Biochemist: How does a small protein grip a patch where greasy side chains lie among charges and exposed backbone groups, which are costly to strip of water? That is the problem on our target, a flavodoxin domain-containing protein from Methanobrevibacter.

Target sequence: MKIAIIYSTSSGITKKAAKILSNKIKAKIQLIPIEKAKTACLLKYDFIILAGSLYHGKVQGTLKRYISRNMGTLMEKPVALFMNCDEKSNTKSHLNKTFSEQLVKSSFISSNFGYEINPDEGNFIDKIKAKKTLSSENIPVLNMDEIDKFANYINNLIDKRIE

Starting 83-residue minibinder: MTREERKKLYQKHMHGEFVSYKDKNGKTRYVAKIMLDGKWYRLDFKSEEELKAWEKAFERARDSGDEEAYEEFKRALEEKAAQ

Modelled complex:
């Protein structure tokens, strides 16, 4: 089974999460930046993991356009989804905002892997917000338990053991 | 293998998403995305009734631990996918 993780990221967190996930899946994984993932690329793989970020309520325009242009193909393939989202509550609503309700409903699994702040990235306002957050009691970190659960689900899905 | 052991095995290796959605032309599509024992199947159905009947048969095969239900579903799946 050929599996691709197609990721959209501006801060590097979704790429980092994709690398961590790929090391936990018992198959060869191709990591593909979304700007390099043309429609013909989707047809090369048996299973698609699509990933993006939702940070301060913003979804990347590149991800939204990719989903819109490729919805027909994505609806016809096995798909799993993850997001890096800084909000811990309302996960389903945030997944729907990131990927659309239609794609979420048709995916085998969708999860929030959490968010990790890079204090050296973003504009001046983003850096102020990051420093304030990093000095707080609630420092956001990647949710390794969710990554493990997602990887275990994919490993069970691709495993051939009934015979 | 006990029925309970068979149920756990089937639940581990049978995954299905049964969905309806409207395509670009406004036509309602009825689709199953099924992974059974590491093999991928995509089915189209003509109606919501057919989709729901297939979903119920899938759940029975996955969740009952009944080997006959599993084998019947697997045969029906392979026949449908060959069309």
């Amino acid at each position: 089974m050929k599996i691709a993780i197609i990721y959209s990221t501006s801060s590097g967190i979704t790429k980092k999460a994709a690398k961590i996930l790929s090391n936990k899946i018992k198959a060869k994984i191709q990591l593909i930046p979304i700007e390099k993932a043309k429609t013909a690329c989707l047809l090369k793989y048996d299973f698609i993991i699509l990933a993006g970020s939702l940070y301060h309520g913003k979804v990347q325009g590149t991800l939204k356009r990719y989903i819109s242009r490729n919805m027909g193909t994505l609806m016809e393939k096995p798909v799993a989804l993850f997001m890096n989202c800084d909000e811990k509550s309302n996960t389903k609503s945030h997944l729907n905002k990131t990927f659309s309700e239609q794609l979420v409903k048709s995916s085998f699994i969708s999860s929030n892997f959490g968010y990790e702040i890079n204090p050296d990235e973003g504009n001046f306002i983003d850096k102020i917000k990051a420093k304030k957050t990093l000095s707080s009691e609630n420092i956001p970190v990647l949710n390794m338990d969710e990554i493990d659960k997602f990887a275990n689900y994919i490993n069970n899905l691709i495993d051939k053991r009934i015979e | 293998m006990t029925r309970e052991e068979r149920k756990k095995l089937y639940q581990k290796h049978m995954h299905g998403e049964f969905v309806s959605y409207k395509d670009k032309n406004g036509k309602t599509r009825y689709v199953a995305k099924i992974m059974l024992d590491g093999k991928w199947y995509r089915l189209d159905f003509k109606s919501e009734e057919e989709l729901k009947a297939w979903e119920k048969a899938f759940e029975r095969a996955r969740d009952s631990g009944d080997e006959e239900a599993y084998e019947e579903f697997k045969r029906a799946l392979e026949e449908k996918a060959a069309q």

Structural biologist: It has to cover the grease and find partners for the polar groups it buries. All structures and binding effects here are computed, not measured, and may be mistaken.

Biochemist: Each round mutates the baseline, the best binder so far. Y21, in its first strand, rests on target M75. Is Y21F a stronger binder?

Structural biologist: Yes, it is predicted to be stronger, and becomes the baseline. The ring stays on M75, and binder V19 joins it there. The hydroxyl had no hydrogen bond to the target, so a plain ring probably suits this greasy spot better.

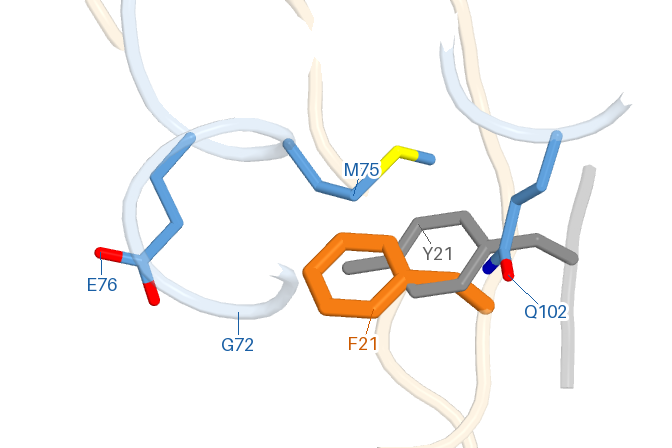
Y21F near target M75 and Q102, with the old side chain gray, the new one orange and target residues blue. Dashes in these pictures mark polar contacts in a single prediction; the text goes by what most predictions agree on, which may be fewer bonds.

Biochemist: Loop residue G38 grazes target M1 and L157 through K160. G38R: good idea or bad?

Structural biologist: Bad; predicted binding drops sharply, with no reliable placement on the target. Arginine may crowd the loop or repel target K160.

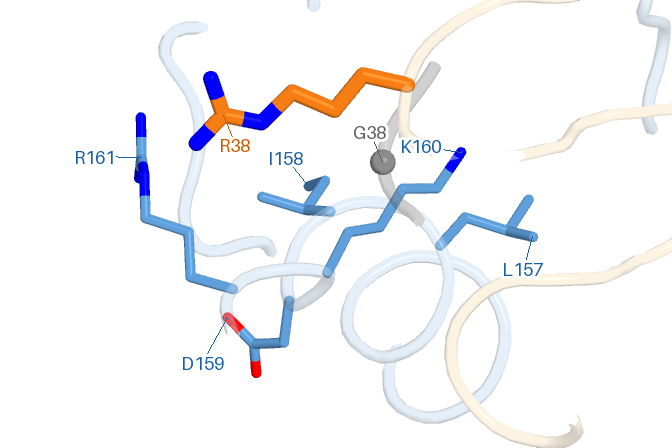
G38R beside target L157 through R161.

Biochemist: K33, in the second strand, hydrogen-bonds to the backbone of target M75, K77 and S106. Does K33Y make the binder less sticky?

Structural biologist: Yes, far less in the prediction, and no convincing complex forms. A rigid phenol probably cannot replace an ammonium group nestled among backbone carbonyls.

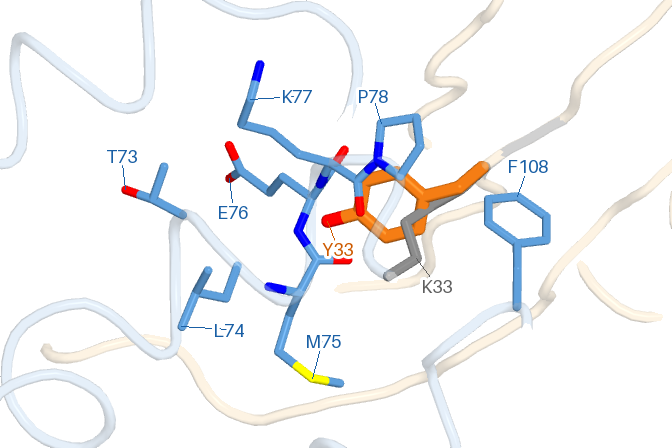
K33Y laid onto the baseline pose, near target M75, K77 and F108.

Biochemist: H15, in the first strand, touches target F108 and L157 and hydrogen-bonds to Y153. Does H15Y improve binding?

Structural biologist: No, computed binding is much worse, and the pose is uncertain. Tyrosine is probably too long to keep that bond.

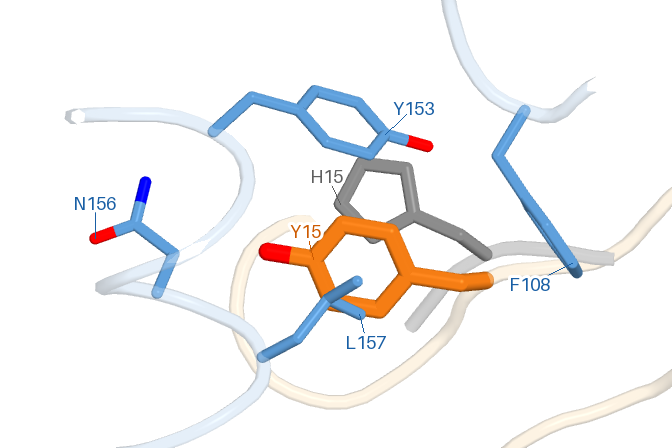
H15Y among target F108, Y153 and L157.

Biochemist: M35, in the second strand, lies against target M1, P78, F108 and L157. Does M35Y enhance binding?

Structural biologist: No, it reduces predicted binding. Tyrosine keeps those neighbors and reaches target F47, so lost contact isn't the explanation. Perhaps flexible methionine fits this hydrophobic hollow more comfortably.

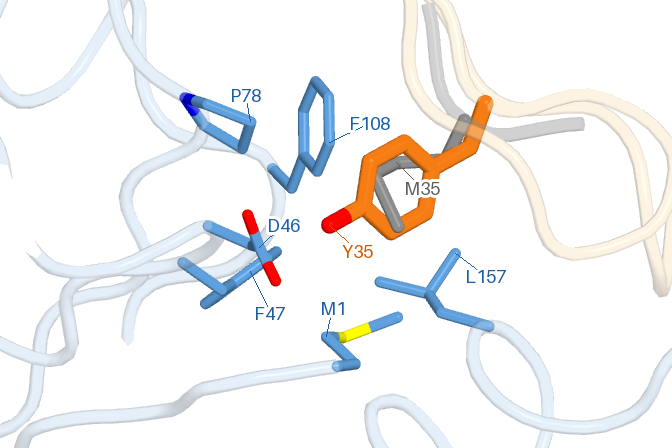
M35Y with target M1, F47, P78, F108 and L157.

Biochemist: Y70, in the third helix, leans on target I162. Which way does binding move with Y70R?

Structural biologist: Steeply downward in the model, which finds no dependable pose. A charged side chain is presumably poor cover for isoleucine.

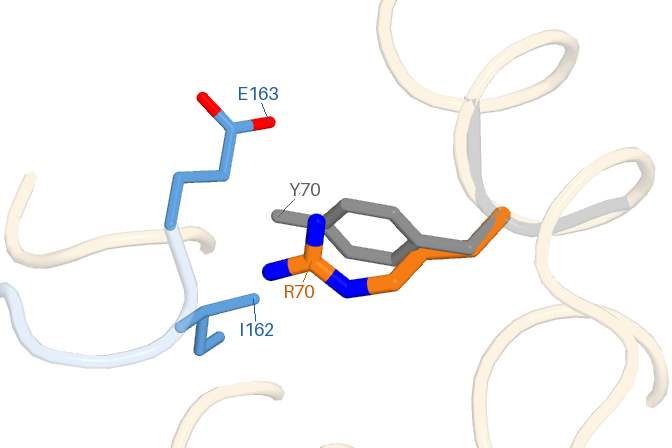
Y70R laid onto the baseline pose, beside target I162 and E163.

Biochemist: G16, in the first strand, only brushes target F108. Is G16K stronger?

Structural biologist: No, it is expected to be much weaker. Lysine also just brushes F108, while binder K33 shifts its packing from target S106 to F108. That hardly explains the loss; the strand may need glycine's freedom.

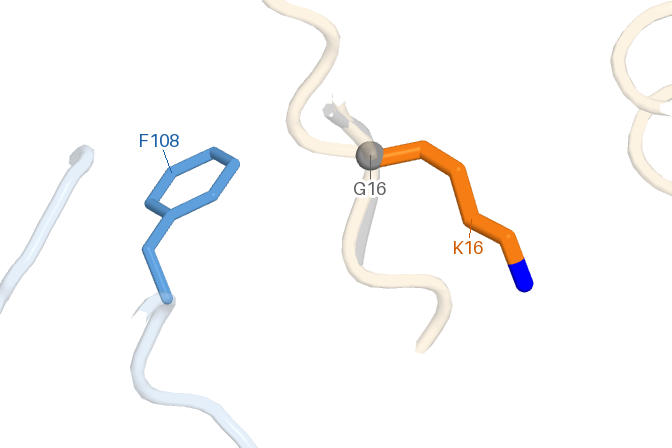
G16K next to target F108.

Biochemist: Back to K33 and its bonds to the target backbone. Is K33V a good idea?

Structural biologist: A bad one: predicted affinity plunges, and no pose is trustworthy. Valine is short, with no side-chain donor for those carbonyls.

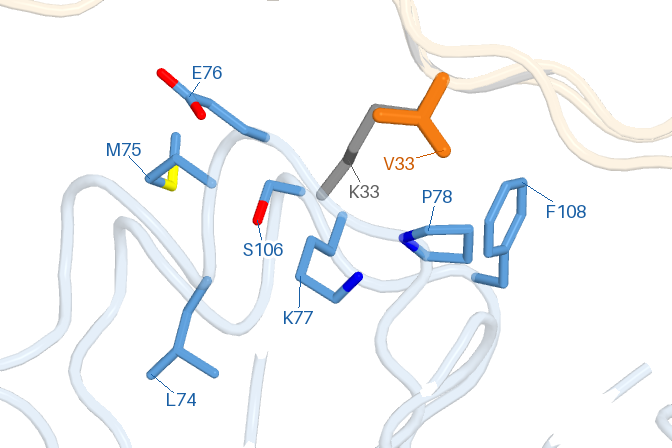
K33V laid onto the baseline pose, near target M75, K77 and S106.

Biochemist: F21 sits on target M75. Is F21I less sticky?

Structural biologist: Yes, much less by prediction, without a settled pose. Tyrosine and phenylalanine both fit here, suggesting that methionine wants a flat ring rather than just any grease.

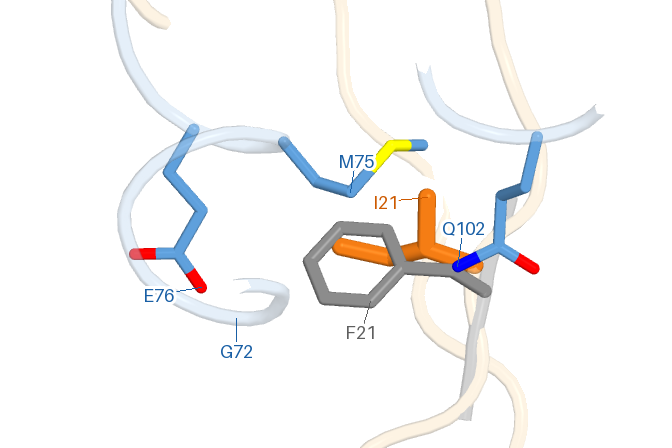
F21I near target M75 and Q102.

Biochemist: R42, in the third strand, forms a salt bridge with target E76. Does R42N improve binding?

Structural biologist: No, modelled binding is far worse, and the docking is doubtful. Asparagine likely lacks both the reach and the charge to engage E76.

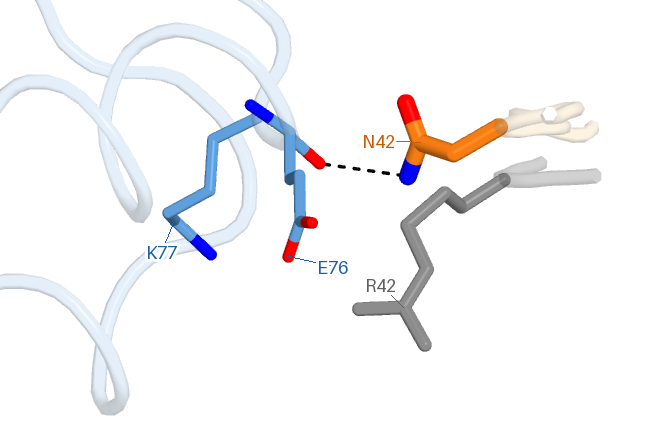
R42N beside target E76 and K77.

Biochemist: Does K33E enhance binding, with an acid where lysine meets the backbone of target M75, K77 and S106?

Structural biologist: No, it greatly reduces predicted binding, leaving no credible complex. A carboxylate would be expected to repel carbonyl oxygens.

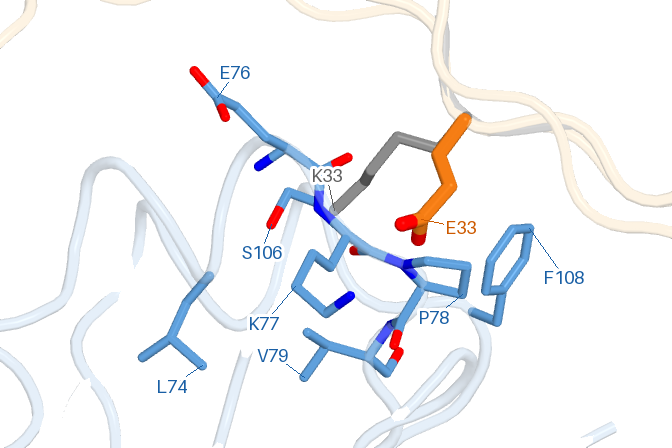
K33E laid onto the baseline pose, near target K77, V79 and S106.

Biochemist: W40, in the third strand, contacts target D46, K77 and P78. Where does W40R take binding?

Structural biologist: Far downward, the prediction says, with no clear binding mode. Arginine removes the aromatic face from P78 and may repel K77.

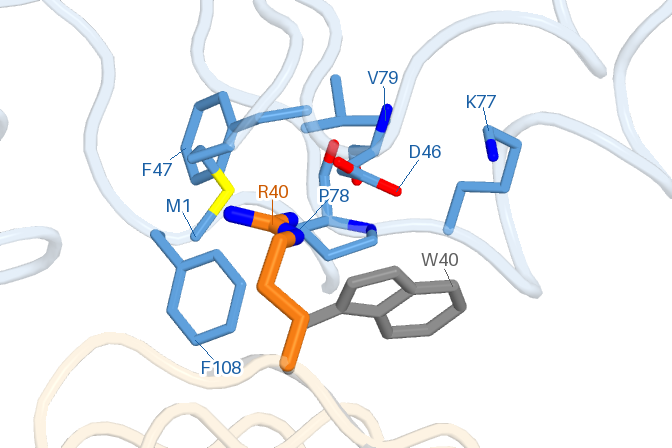
W40R laid onto the baseline pose, near target D46, K77 and P78.

Biochemist: Loop residue D37 touches target I162. Is D37E stronger?

Structural biologist: No, it is predicted to bind about as well, so the baseline stays. Glutamate keeps both the charge and the I162 contact, and the extra length seems tolerated.

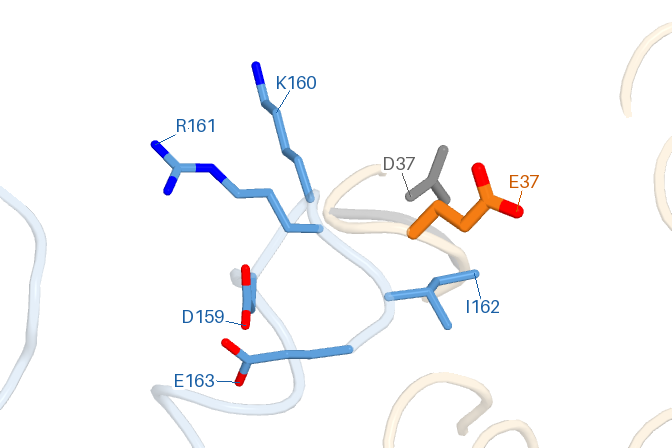
D37E beside target D159 through E163.

Biochemist: H13, in the first helix, hydrogen-bonds to the backbone of target N156 and touches D159 and I162. H13Y: good or bad?

Structural biologist: Bad; computed binding falls a long way. The binder adopts a different pose, where tyrosine has no consistent target contact. The larger ring probably cannot reproduce histidine's backbone bond.

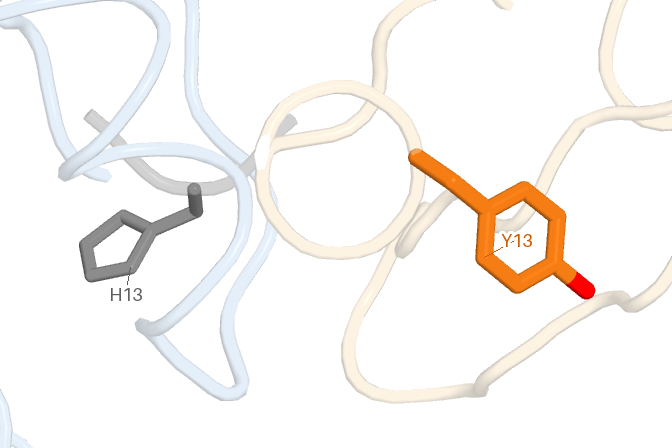
H13Y with the old binder laid onto the new pose, and no target residue close enough to draw.

Biochemist: L9, in the same helix, skims target R161 and I162. Does L9W lose stickiness?

Structural biologist: Yes, a great deal in the model, and its placement is unreliable. Light contact need not mean spare room for an indole.

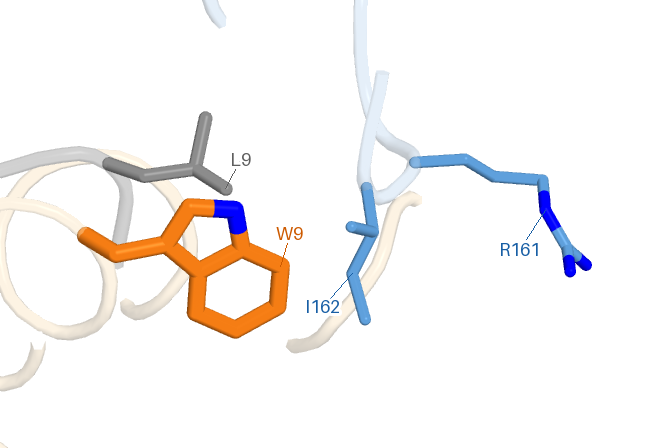
L9W near target R161 and I162.

Biochemist: K33 also lays its chain along target M75 through K77. Does K33M improve binding?

Structural biologist: No, predicted binding is much worse, with no firm pose. Methionine mimics the chain but lacks the ammonium. Together with tyrosine, valine and glutamate, that points to the charged donor as what matters.

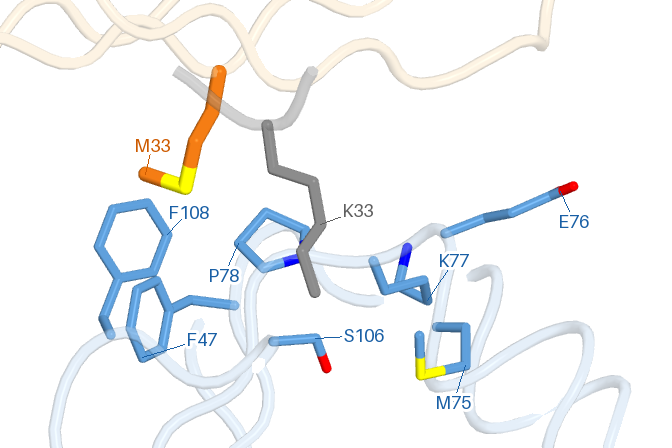
K33M laid onto the baseline pose, near target M75, K77 and S106.

Biochemist: Back to W40, against target D46, K77 and P78. Does W40F enhance binding?

Structural biologist: Yes, it enhances predicted binding and joins Y21F in the baseline. Phenylalanine keeps K77 and P78 and trades D46 for F108. Binder F21 gains target Q102, though some contacts elsewhere lapse. Unlike arginine, it preserves an aromatic face, and the smaller ring may seat better.

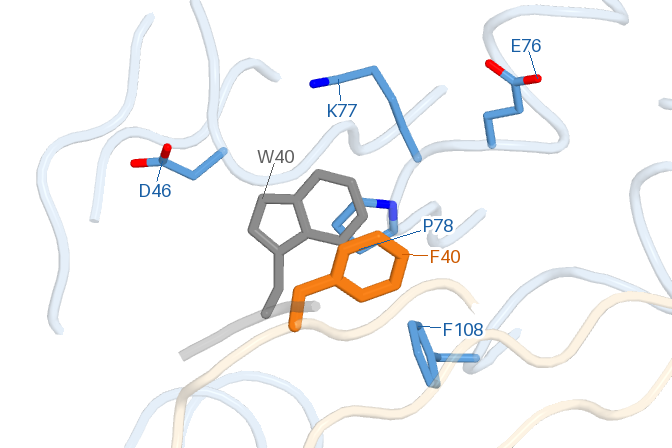
W40F among target D46, K77, P78 and F108.

Biochemist: E17, in the first strand, lies along target S106, S107 and F108. Which direction with E17R?

Structural biologist: Upward, by prediction, so it is kept. Arginine retains those contacts and adds hydrogen bonds to target Y153 and the backbone of S107 and F108. It likely satisfies carbonyls that glutamate could not.

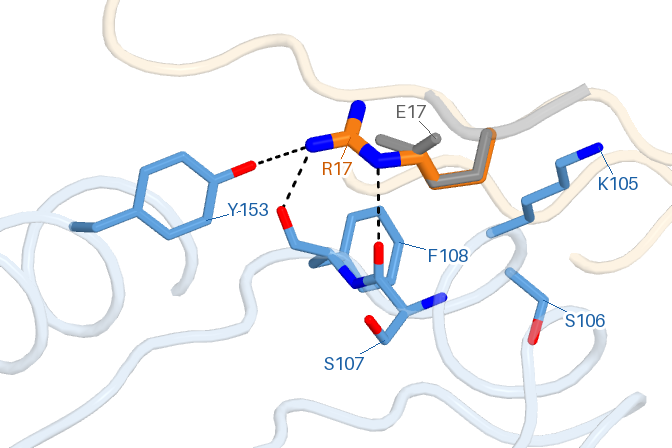
E17R with target S106, S107, F108 and Y153.

Biochemist: Which design comes out best overall?

Structural biologist: E17R/Y21F/W40F, predicted to bind far better than the start, with a confidently modelled interface.

Final sequence: MTREERKKLYQKHMHGRFVSFKDKNGKTRYVAKIMLDGKFYRLDFKSEEELKAWEKAFERARDSGDEEAYEEFKRALEEKAAQ

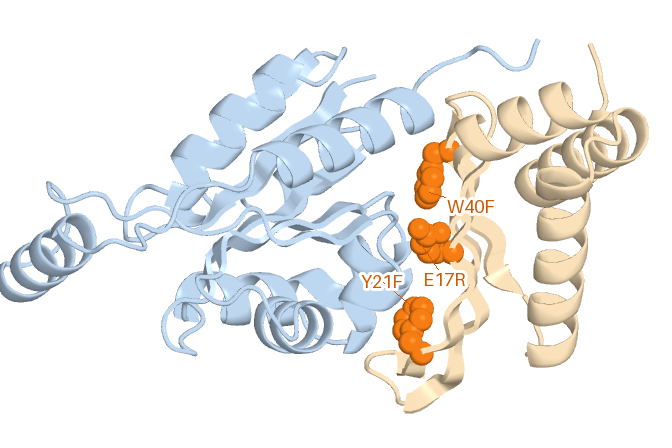
The final complex, target pale blue and binder pale orange, with the mutated side chains as orange spheres.

Biochemist: So what does this target want from a binder?

Structural biologist: The predictions favor long, positive donors facing its backbone: K33 at target L74, M75 and K77, and R17 at S107 and F108. They favor phenylalanine at binder 21 and 40, over target M75 and P78, with flexible M35 against F108 and L157. Compact H13 and H15 supply hydrogen bonds, and Y70 covers target I162. Arginine is preferred at binder 42, beside target E76, although binder R29 makes that salt bridge in the final model. Binder 37 accepts either acid.

They disfavor replacing K33, losing the rings at binder 21, 40 or 70, putting long basic side chains in place of G16 or G38, and forcing larger aromatics into 9, 13, 15 or 35.